# Editing a minibinder against a Roseateles PEP-CTERM protein

The target is a PEP-CTERM protein-sorting domain-containing protein from Roseateles.

Target sequence: MNFRLLALSALLGLSSAASLAAPVTTVDFSDFSANTLRKAVKSVTEEGFTVSNDCANIKSGRKPLETCLMSDASGRGNKRNVFAYNVFNASTTTLAREDGHSFNFESIDLDEYLNLPSSVFSDYSIDFSFSYADGSHAKKTVQLDRRTGFQTFQLNERNLLNASWISSKSVYFDNLKTSNVPEPASLALTLLALGGLAYSRRNSKRA

Starting minibinder: GREFKRRLKAGLARYPGLTDRQRRALYTVVELLNDVDQIRTAFADALREWGKSDDEIDEVLALVDAAAQ

Folding the sequences together gives this model.
């Protein structure tokens, strides 16, 4: 009896400590933007994450674009910034771990690719879609402020298999901040909980 | 350059399927931007926002390409 209570208490303590120790990884596209000037790519892999764009630009009578992630000299603090290029349809940008494991998505920086008068453009909107490790989904929409310069959006999304976003217009993004899900502690808690239930049921000593 | 902008505005003036407001908005883009790729991007984003078909977007973007030659 006391062993099971002590084991559960130790596992809860370990889970709390692991949560506090999770490191933040920043995808800032430094490798991509340093090596490519105005080159369009389908995906960028950096820091164990892949950022890809489906380039859903379909048109009659012309070849569709196959690559829609680009970098250019934006003048926004970094020498070159990454953006998703829209032409015929809003394209979807997706963040996932290269190894297919789950991750936490803490924040993203977003900026209008072009700030033009309201006679030309409505406000920029960004529609996020989140796919969780448990198979559930969520959506979130944010608006940009019509000012040149990155805005940081705190997402604080947990246990994702992937996150994607569709922008109403071409948008810069940077500084994707992620953290690892502490899989060993979560797995250990699950196995001990299942083992404890199995042992308890085998003994048939319920109140 | 100036010749690019003049050719592009001339093409837009002859293009059917734009309201006067939409045409003026595209003129504003041509006046504010100098980069051909930025102008193409701004045109595509605006036309999509206005609900133009893929064919209409392609026709207007072809005016940008023709003016840039």

All structures and binding effects described here are computed, not measured.

## Trial 1: A46V

The baseline, meaning the best design so far, is the starting sequence. Binder A46, in helix 3, rests against target F121. What does A46V do?

Prediction: The edit is computed to be unfavorable and is dropped. Valine keeps F121 and also reaches target V120, so a loss of packing here is not the explanation. Its branched side chain may fit poorly, and it suits a helix less well than alanine.

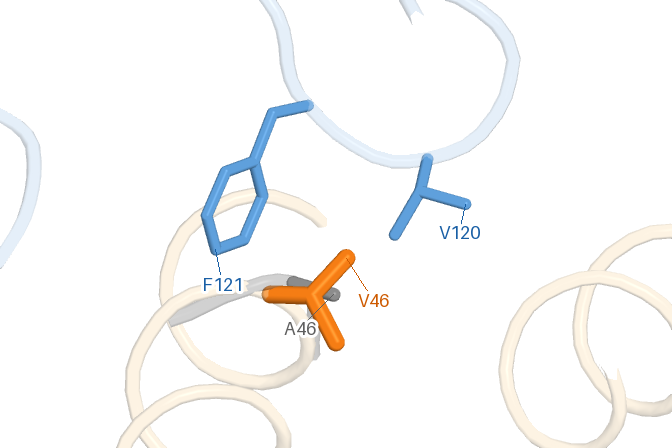
A46V beside target V120 and F121, with the old side chain gray, the new one orange and target residues blue. These views use one predicted model apiece and draw its polar contacts as dashes; the text goes by what most predictions agree on, which may be fewer bonds.

## Trial 2: A46M

How does A46M fare, putting a long, flexible side chain in place of the binder alanine that touches target F121?

Prediction: Methionine is also computed to be unfavorable and is not kept. It contacts target V120 and F121, but binder E49 loses its hydrogen bond to the backbone of target S122. Together with valine, this suggests there is little spare room.

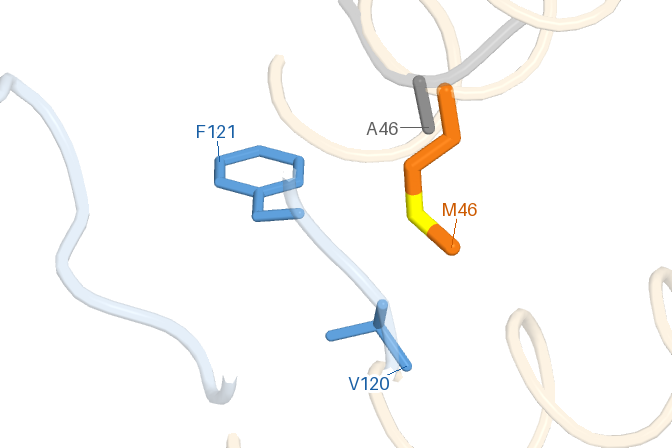
A46M with target V120 and F121.

## Trial 3: L33E, A44R, D58R

Binder loop residue L33 lies against target L114 and L116, and A44 in helix 3 touches target V87. Binder D58, in helix 4, contacts target F88 and forms a salt bridge with target R62. What follows from L33E, A44R and D58R together?

Prediction: The set is computed to be strongly unfavorable, and the baseline stands. No reliable binding arrangement emerges. Charges at nonpolar contacts and an arginine facing R62 are plausible causes, but they cannot be separated.

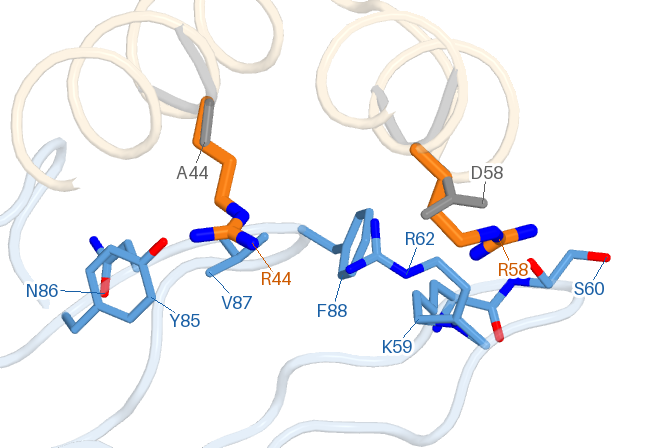
D58R and A44R laid onto the baseline's pose, near target R62, V87 and F88.

## Trial 4: E49S

Binder E49, in helix 3, hydrogen-bonds to the side chain and backbone of target S122 and forms a salt bridge with target K169. What is the effect of E49S?

Prediction: The change is computed to be about neutral and is not adopted. Serine gives up those bonds and only grazes K169. They may be worth little overall, since exposed polar groups can bond with water instead.

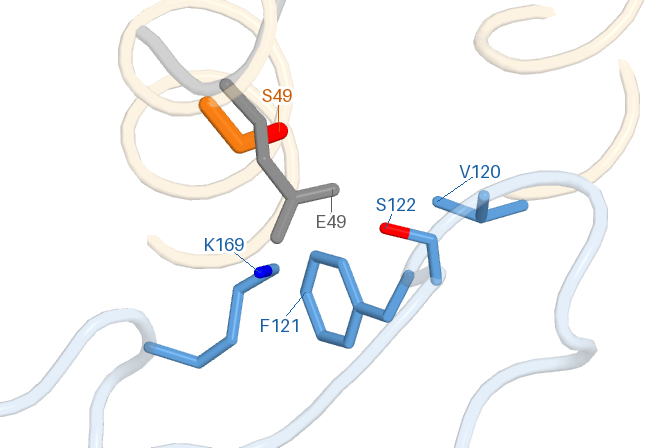
E49S with target F121, S122 and K169.

## Trial 5: A46G, R48H, I57Q

Binder A46 touches target F121, while R48 in helix 3 lies along target N86, F88 and N89. Binder I57, in helix 4, also meets F88. How do A46G, R48H and I57Q fare?

Prediction: Together they are computed to be strongly unfavorable and are discarded. Glycine scarcely reaches F121, histidine retains only N89, and glutamine makes no lasting contact. Binder V29 also leaves target V120. Thinner packing around both phenylalanines probably contributes, though no edit is isolated.

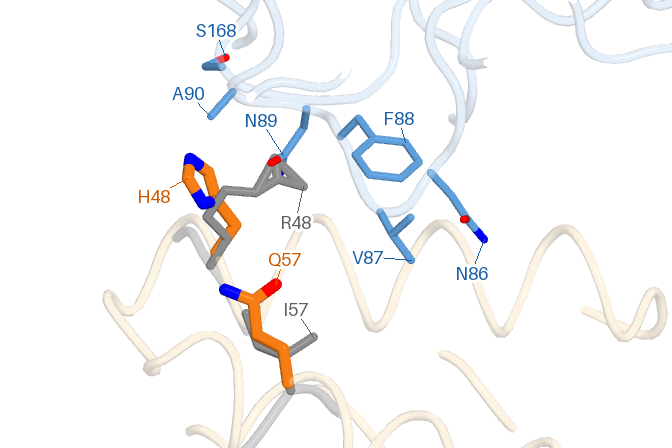
R48H and I57Q near target N86, F88 and N89.

## Trial 6: A46F

What happens when A46F replaces the binder's small methyl group beside target F121 with an aromatic ring?

Prediction: The ring is computed to be strongly unfavorable, so alanine stays. It touches target L116 and F121, but other pairs separate: binder V29 from target V120, binder L33 from target L116, and binder Q38 from target L114. Its bulk likely wedges the surfaces apart.

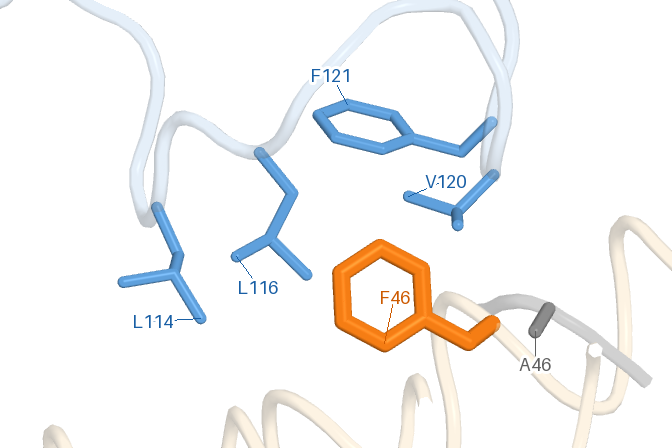
A46F among target L114, L116, V120 and F121.

## Trial 7: A46V, E49R, D54N

Binder A46 meets target F121, E49 bonds to target S122 and K169, and D54 in helix 4 rests against target K59 and F88. What comes of A46V, E49R and D54N?

Prediction: This combination is computed to be strongly unfavorable and is set aside. The binder has no dependable placement. A46V already carried a cost alone, and arginine may repel K169, but each edit's share is unknown.

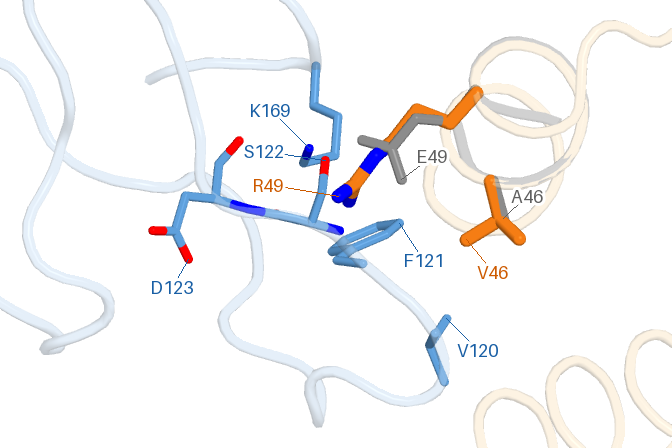
E49R and A46V laid onto the baseline's pose, near target F121, S122 and K169.

## Trial 8: A25D, L32F, D55S

In binder helix 2, A25 touches target V120 and L32 touches target P117. Binder D55, in helix 4, only brushes target S60. What do A25D, L32F and D55S do?

Prediction: The three are computed to be strongly unfavorable, leaving the baseline unchanged. The modelled complex is too uncertain to read contacts from. A charge beside V120 or a larger side chain against P117 could be responsible, but neither is tested alone.

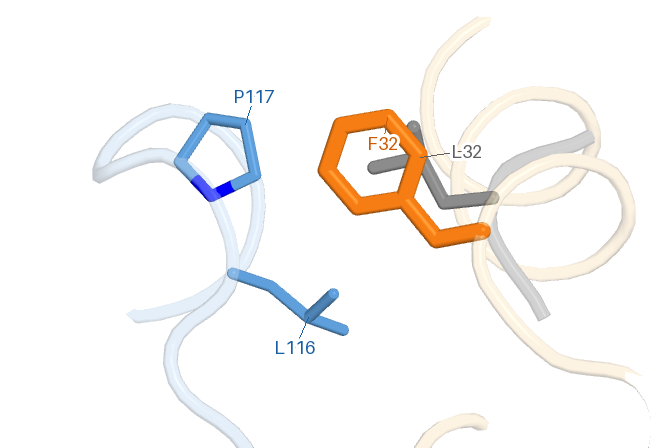
L32F with target L116 and P117.

## Trial 9: D45A, E49H, D58W

Binder D45, in helix 3, contacts target F121 and K169 and hydrogen-bonds to the backbone of target S170. Binder E49 pairs with target K169, and D58 with target R62. How do D45A, E49H and D58W fare?

Prediction: The result is computed to be strongly unfavorable, and none is kept. No trustworthy pose is found. Removing these acids from a site bearing lysine and arginine may be costly, as may the bulk of tryptophan.

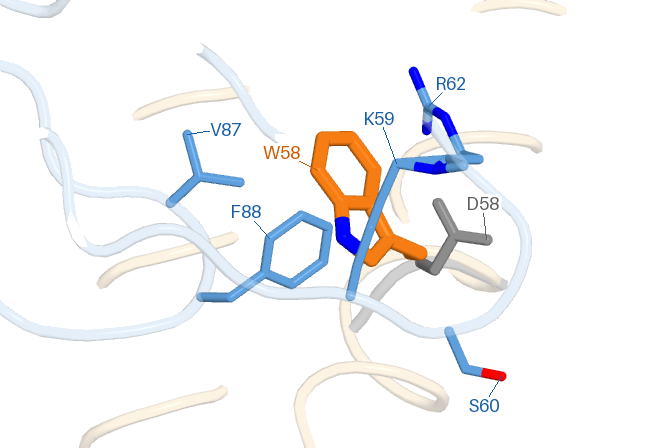
D58W laid onto the baseline's pose, near target K59, R62 and F88.

## Trial 10: Q38L

Binder Q38, early in helix 3, lies against target Y113 and L114. What does the nonpolar replacement Q38L do?

Prediction: Leucine is computed to be unfavorable and is dropped. It contacts target D72 instead. Binder V29 moves from target V120 to L114 and L116, binder T28 loses V120, and binder L32 loses target P117. Glutamine may help hold helix 2 in register with this loop.

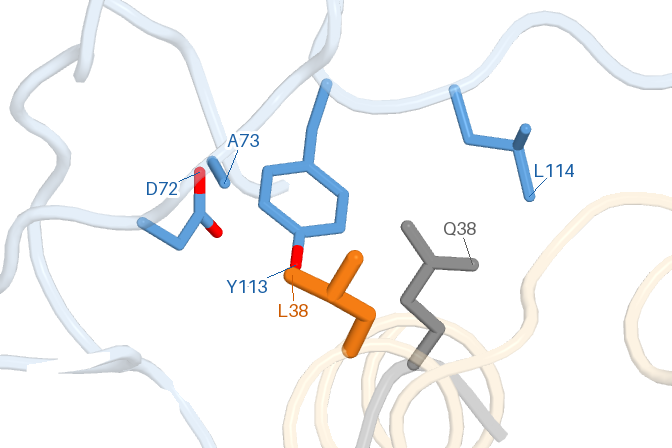
Q38L with target D72, Y113 and L114.

## Trial 11: A25V, A44V, D54H

Binder A25 touches target V120, A44 touches target V87, and D54 meets target K59 and F88. What is the effect of A25V, A44V and D54H?

Prediction: These edits are computed to be strongly unfavorable and go no further. Both valines keep the old contacts, and binder V44 adds F88, but histidine only skims target N57 and K59. Binder V29 loses V120, and binder A46 loses target F121. The added bulk may disturb the fit, with no single edit clearly responsible.

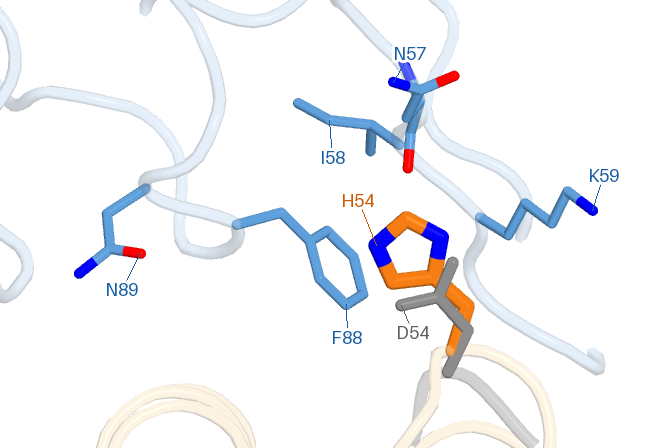
D54H near target N57, K59 and F88.

## Trial 12: L33S

Binder L33 sits in the loop between helices 2 and 3, against target L114 and L116. How does L33S fare?

Prediction: This lone edit is computed to be strongly unfavorable, so leucine remains. Serine hardly reaches L114 and loses L116, although binder V29 now touches the latter. The target's leucines appear to need a sizeable nonpolar partner, consistent with the trial containing L33E.

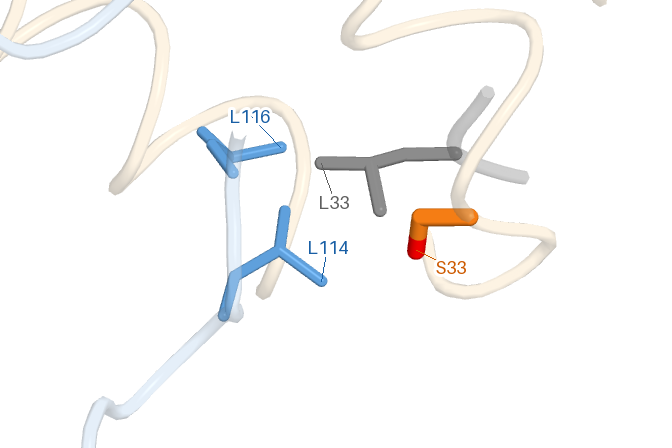
L33S with target L114 and L116.

## Trial 13: E49K

Binder E49 bonds to target S122 and pairs with target K169. What follows from reversing its charge with E49K?

Prediction: The reversal is computed to be unfavorable and is not retained. Lysine hydrogen-bonds to the backbone of target S118, and the binder shifts, taking its A25, T28 and V29 off target V120. Since serine was tolerated, a positive charge near K169 is a likelier cause than the missing salt bridge.

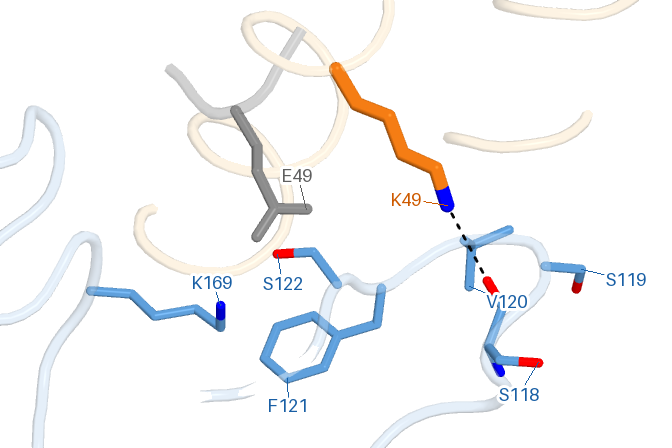
E49K near target S118, S122 and K169.

## Trial 14: R40I, A46V, E49Y

Binder R40, in helix 3, hydrogen-bonds to target Y85 and sits near the like charge of target R62. Binder A46 touches target F121, and E49 bonds to target S122 and K169. What do R40I, A46V and E49Y do?

Prediction: The trio is computed to be strongly unfavorable, and the baseline holds. The binder's position becomes uncertain. Any relief of repulsion from R62 may be outweighed by crowding near F121 or by the lost polar bonds.

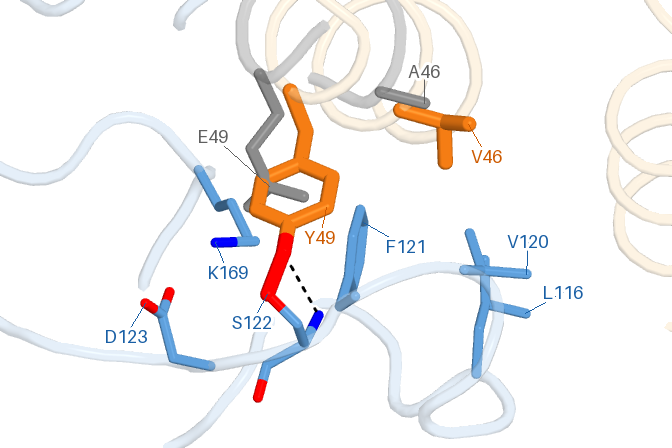
E49Y and A46V near target V120, F121, S122 and K169.

## Trial 15: W50R

Binder W50, in helix 3, makes only glancing contact with target V120. What is the effect of W50R?

Prediction: Arginine is computed to be favorable, and this design becomes the baseline. It hydrogen-bonds to the backbone of target S119 and V120. Binder L32 gains target L116, binder A25 leaves V120, and binder R40 no longer sits near target R62. The gain likely comes from a flexible hydrogen-bond donor reaching loop carbonyls that tryptophan left unused.

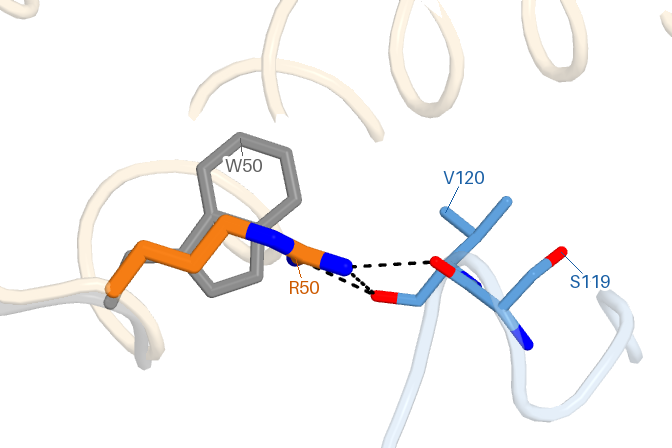
W50R with target S119 and V120.

## Trial 16: T41V, D45Y, D54S

In the baseline, now carrying W50R, binder T41 in helix 3 touches target Y113. Binder D45 meets target F121, K169 and the S170 backbone, and binder D54 touches target F88. How do T41V, D45Y and D54S fare?

Prediction: The set is computed to be favorable, and all three join the baseline. Valine contacts target V87, Y113 and L114. Tyrosine lies against target N86, V87, F121 and K169, hydrogen-bonding to the N86 backbone and to both the backbone and side chain of S170. The backbone of binder S54 bonds to target R62, while binder R48 and D58 lose F88. Fuller packing between the target's loops plausibly helps, but the credit belongs to the set.

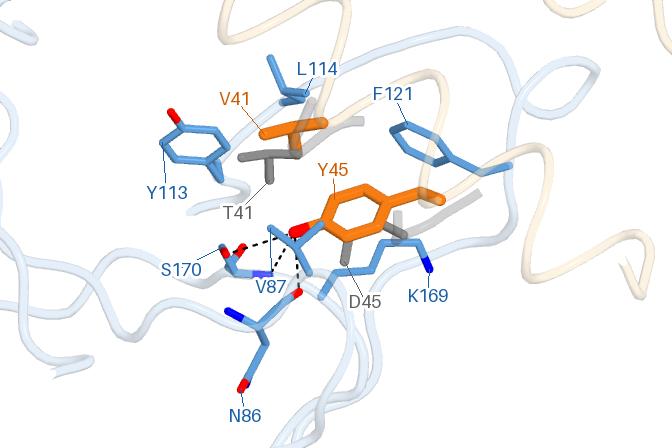
D45Y and T41V among target N86, V87, Y113, L114, F121, K169 and S170.

## Trial 17: E31D

Binder E31, in helix 2, has no persistent contact with the target. What does shortening it with E31D do?

Prediction: The edit is computed to be roughly neutral, so the baseline keeps glutamate. Aspartate has the same charge and likewise stays clear of the target, which probably explains the similar outcome.

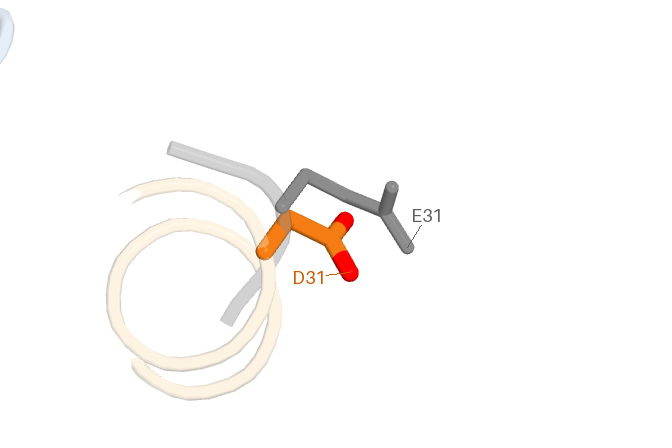
E31D, with no target residue close enough to be drawn.

## What the target wants from a binder

The best design comes from trial 16 and carries T41V, D45Y, W50R and D54S. It is predicted to bind better than the start, with a confidently modelled interface.

Final minibinder: GREFKRRLKAGLARYPGLTDRQRRALYTVVELLNDVDQIRVAFAYALRERGKSSDEIDEVLALVDAAAQ

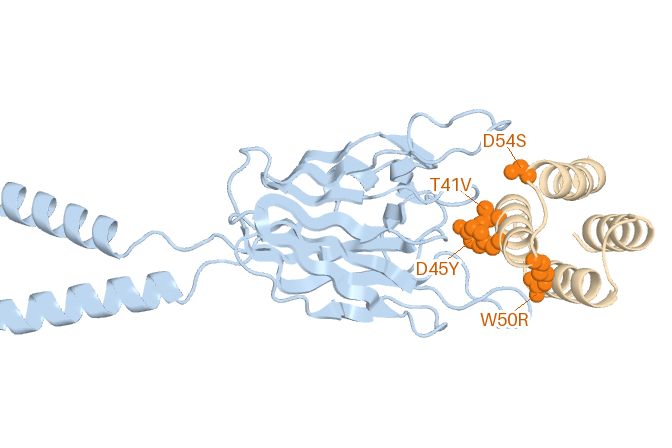
The final complex, with the target pale blue, the binder pale orange and side chains that differ from the start as orange spheres.

The predictions favor close, mostly nonpolar cover for the target's loop from Y113 to F121. Binder T28, V29, L32, L33 and Q38 provide much of it. Position 33 does best with leucine, 38 prefers glutamine to leucine, and 46 prefers small alanine to every larger residue tried.

Along binder helix 3, they favor arginine at 50, bonding to the backbone of target S119 and V120. Nonpolar valine at 41 and a tyrosine at 45 that both packs and hydrogen-bonds are supported as a group with serine at 54. Binder A44, I57 and L61 cover target F88, and binder D58 keeps its salt bridge with target R62, though these roles are not tested singly.

The predictions argue against bulk at binder position 46, a small polar residue at 33, and a positive charge at 49 near target K169, where glutamate and serine perform similarly. An added contact is expected to help only when it leaves the surrounding fit largely intact.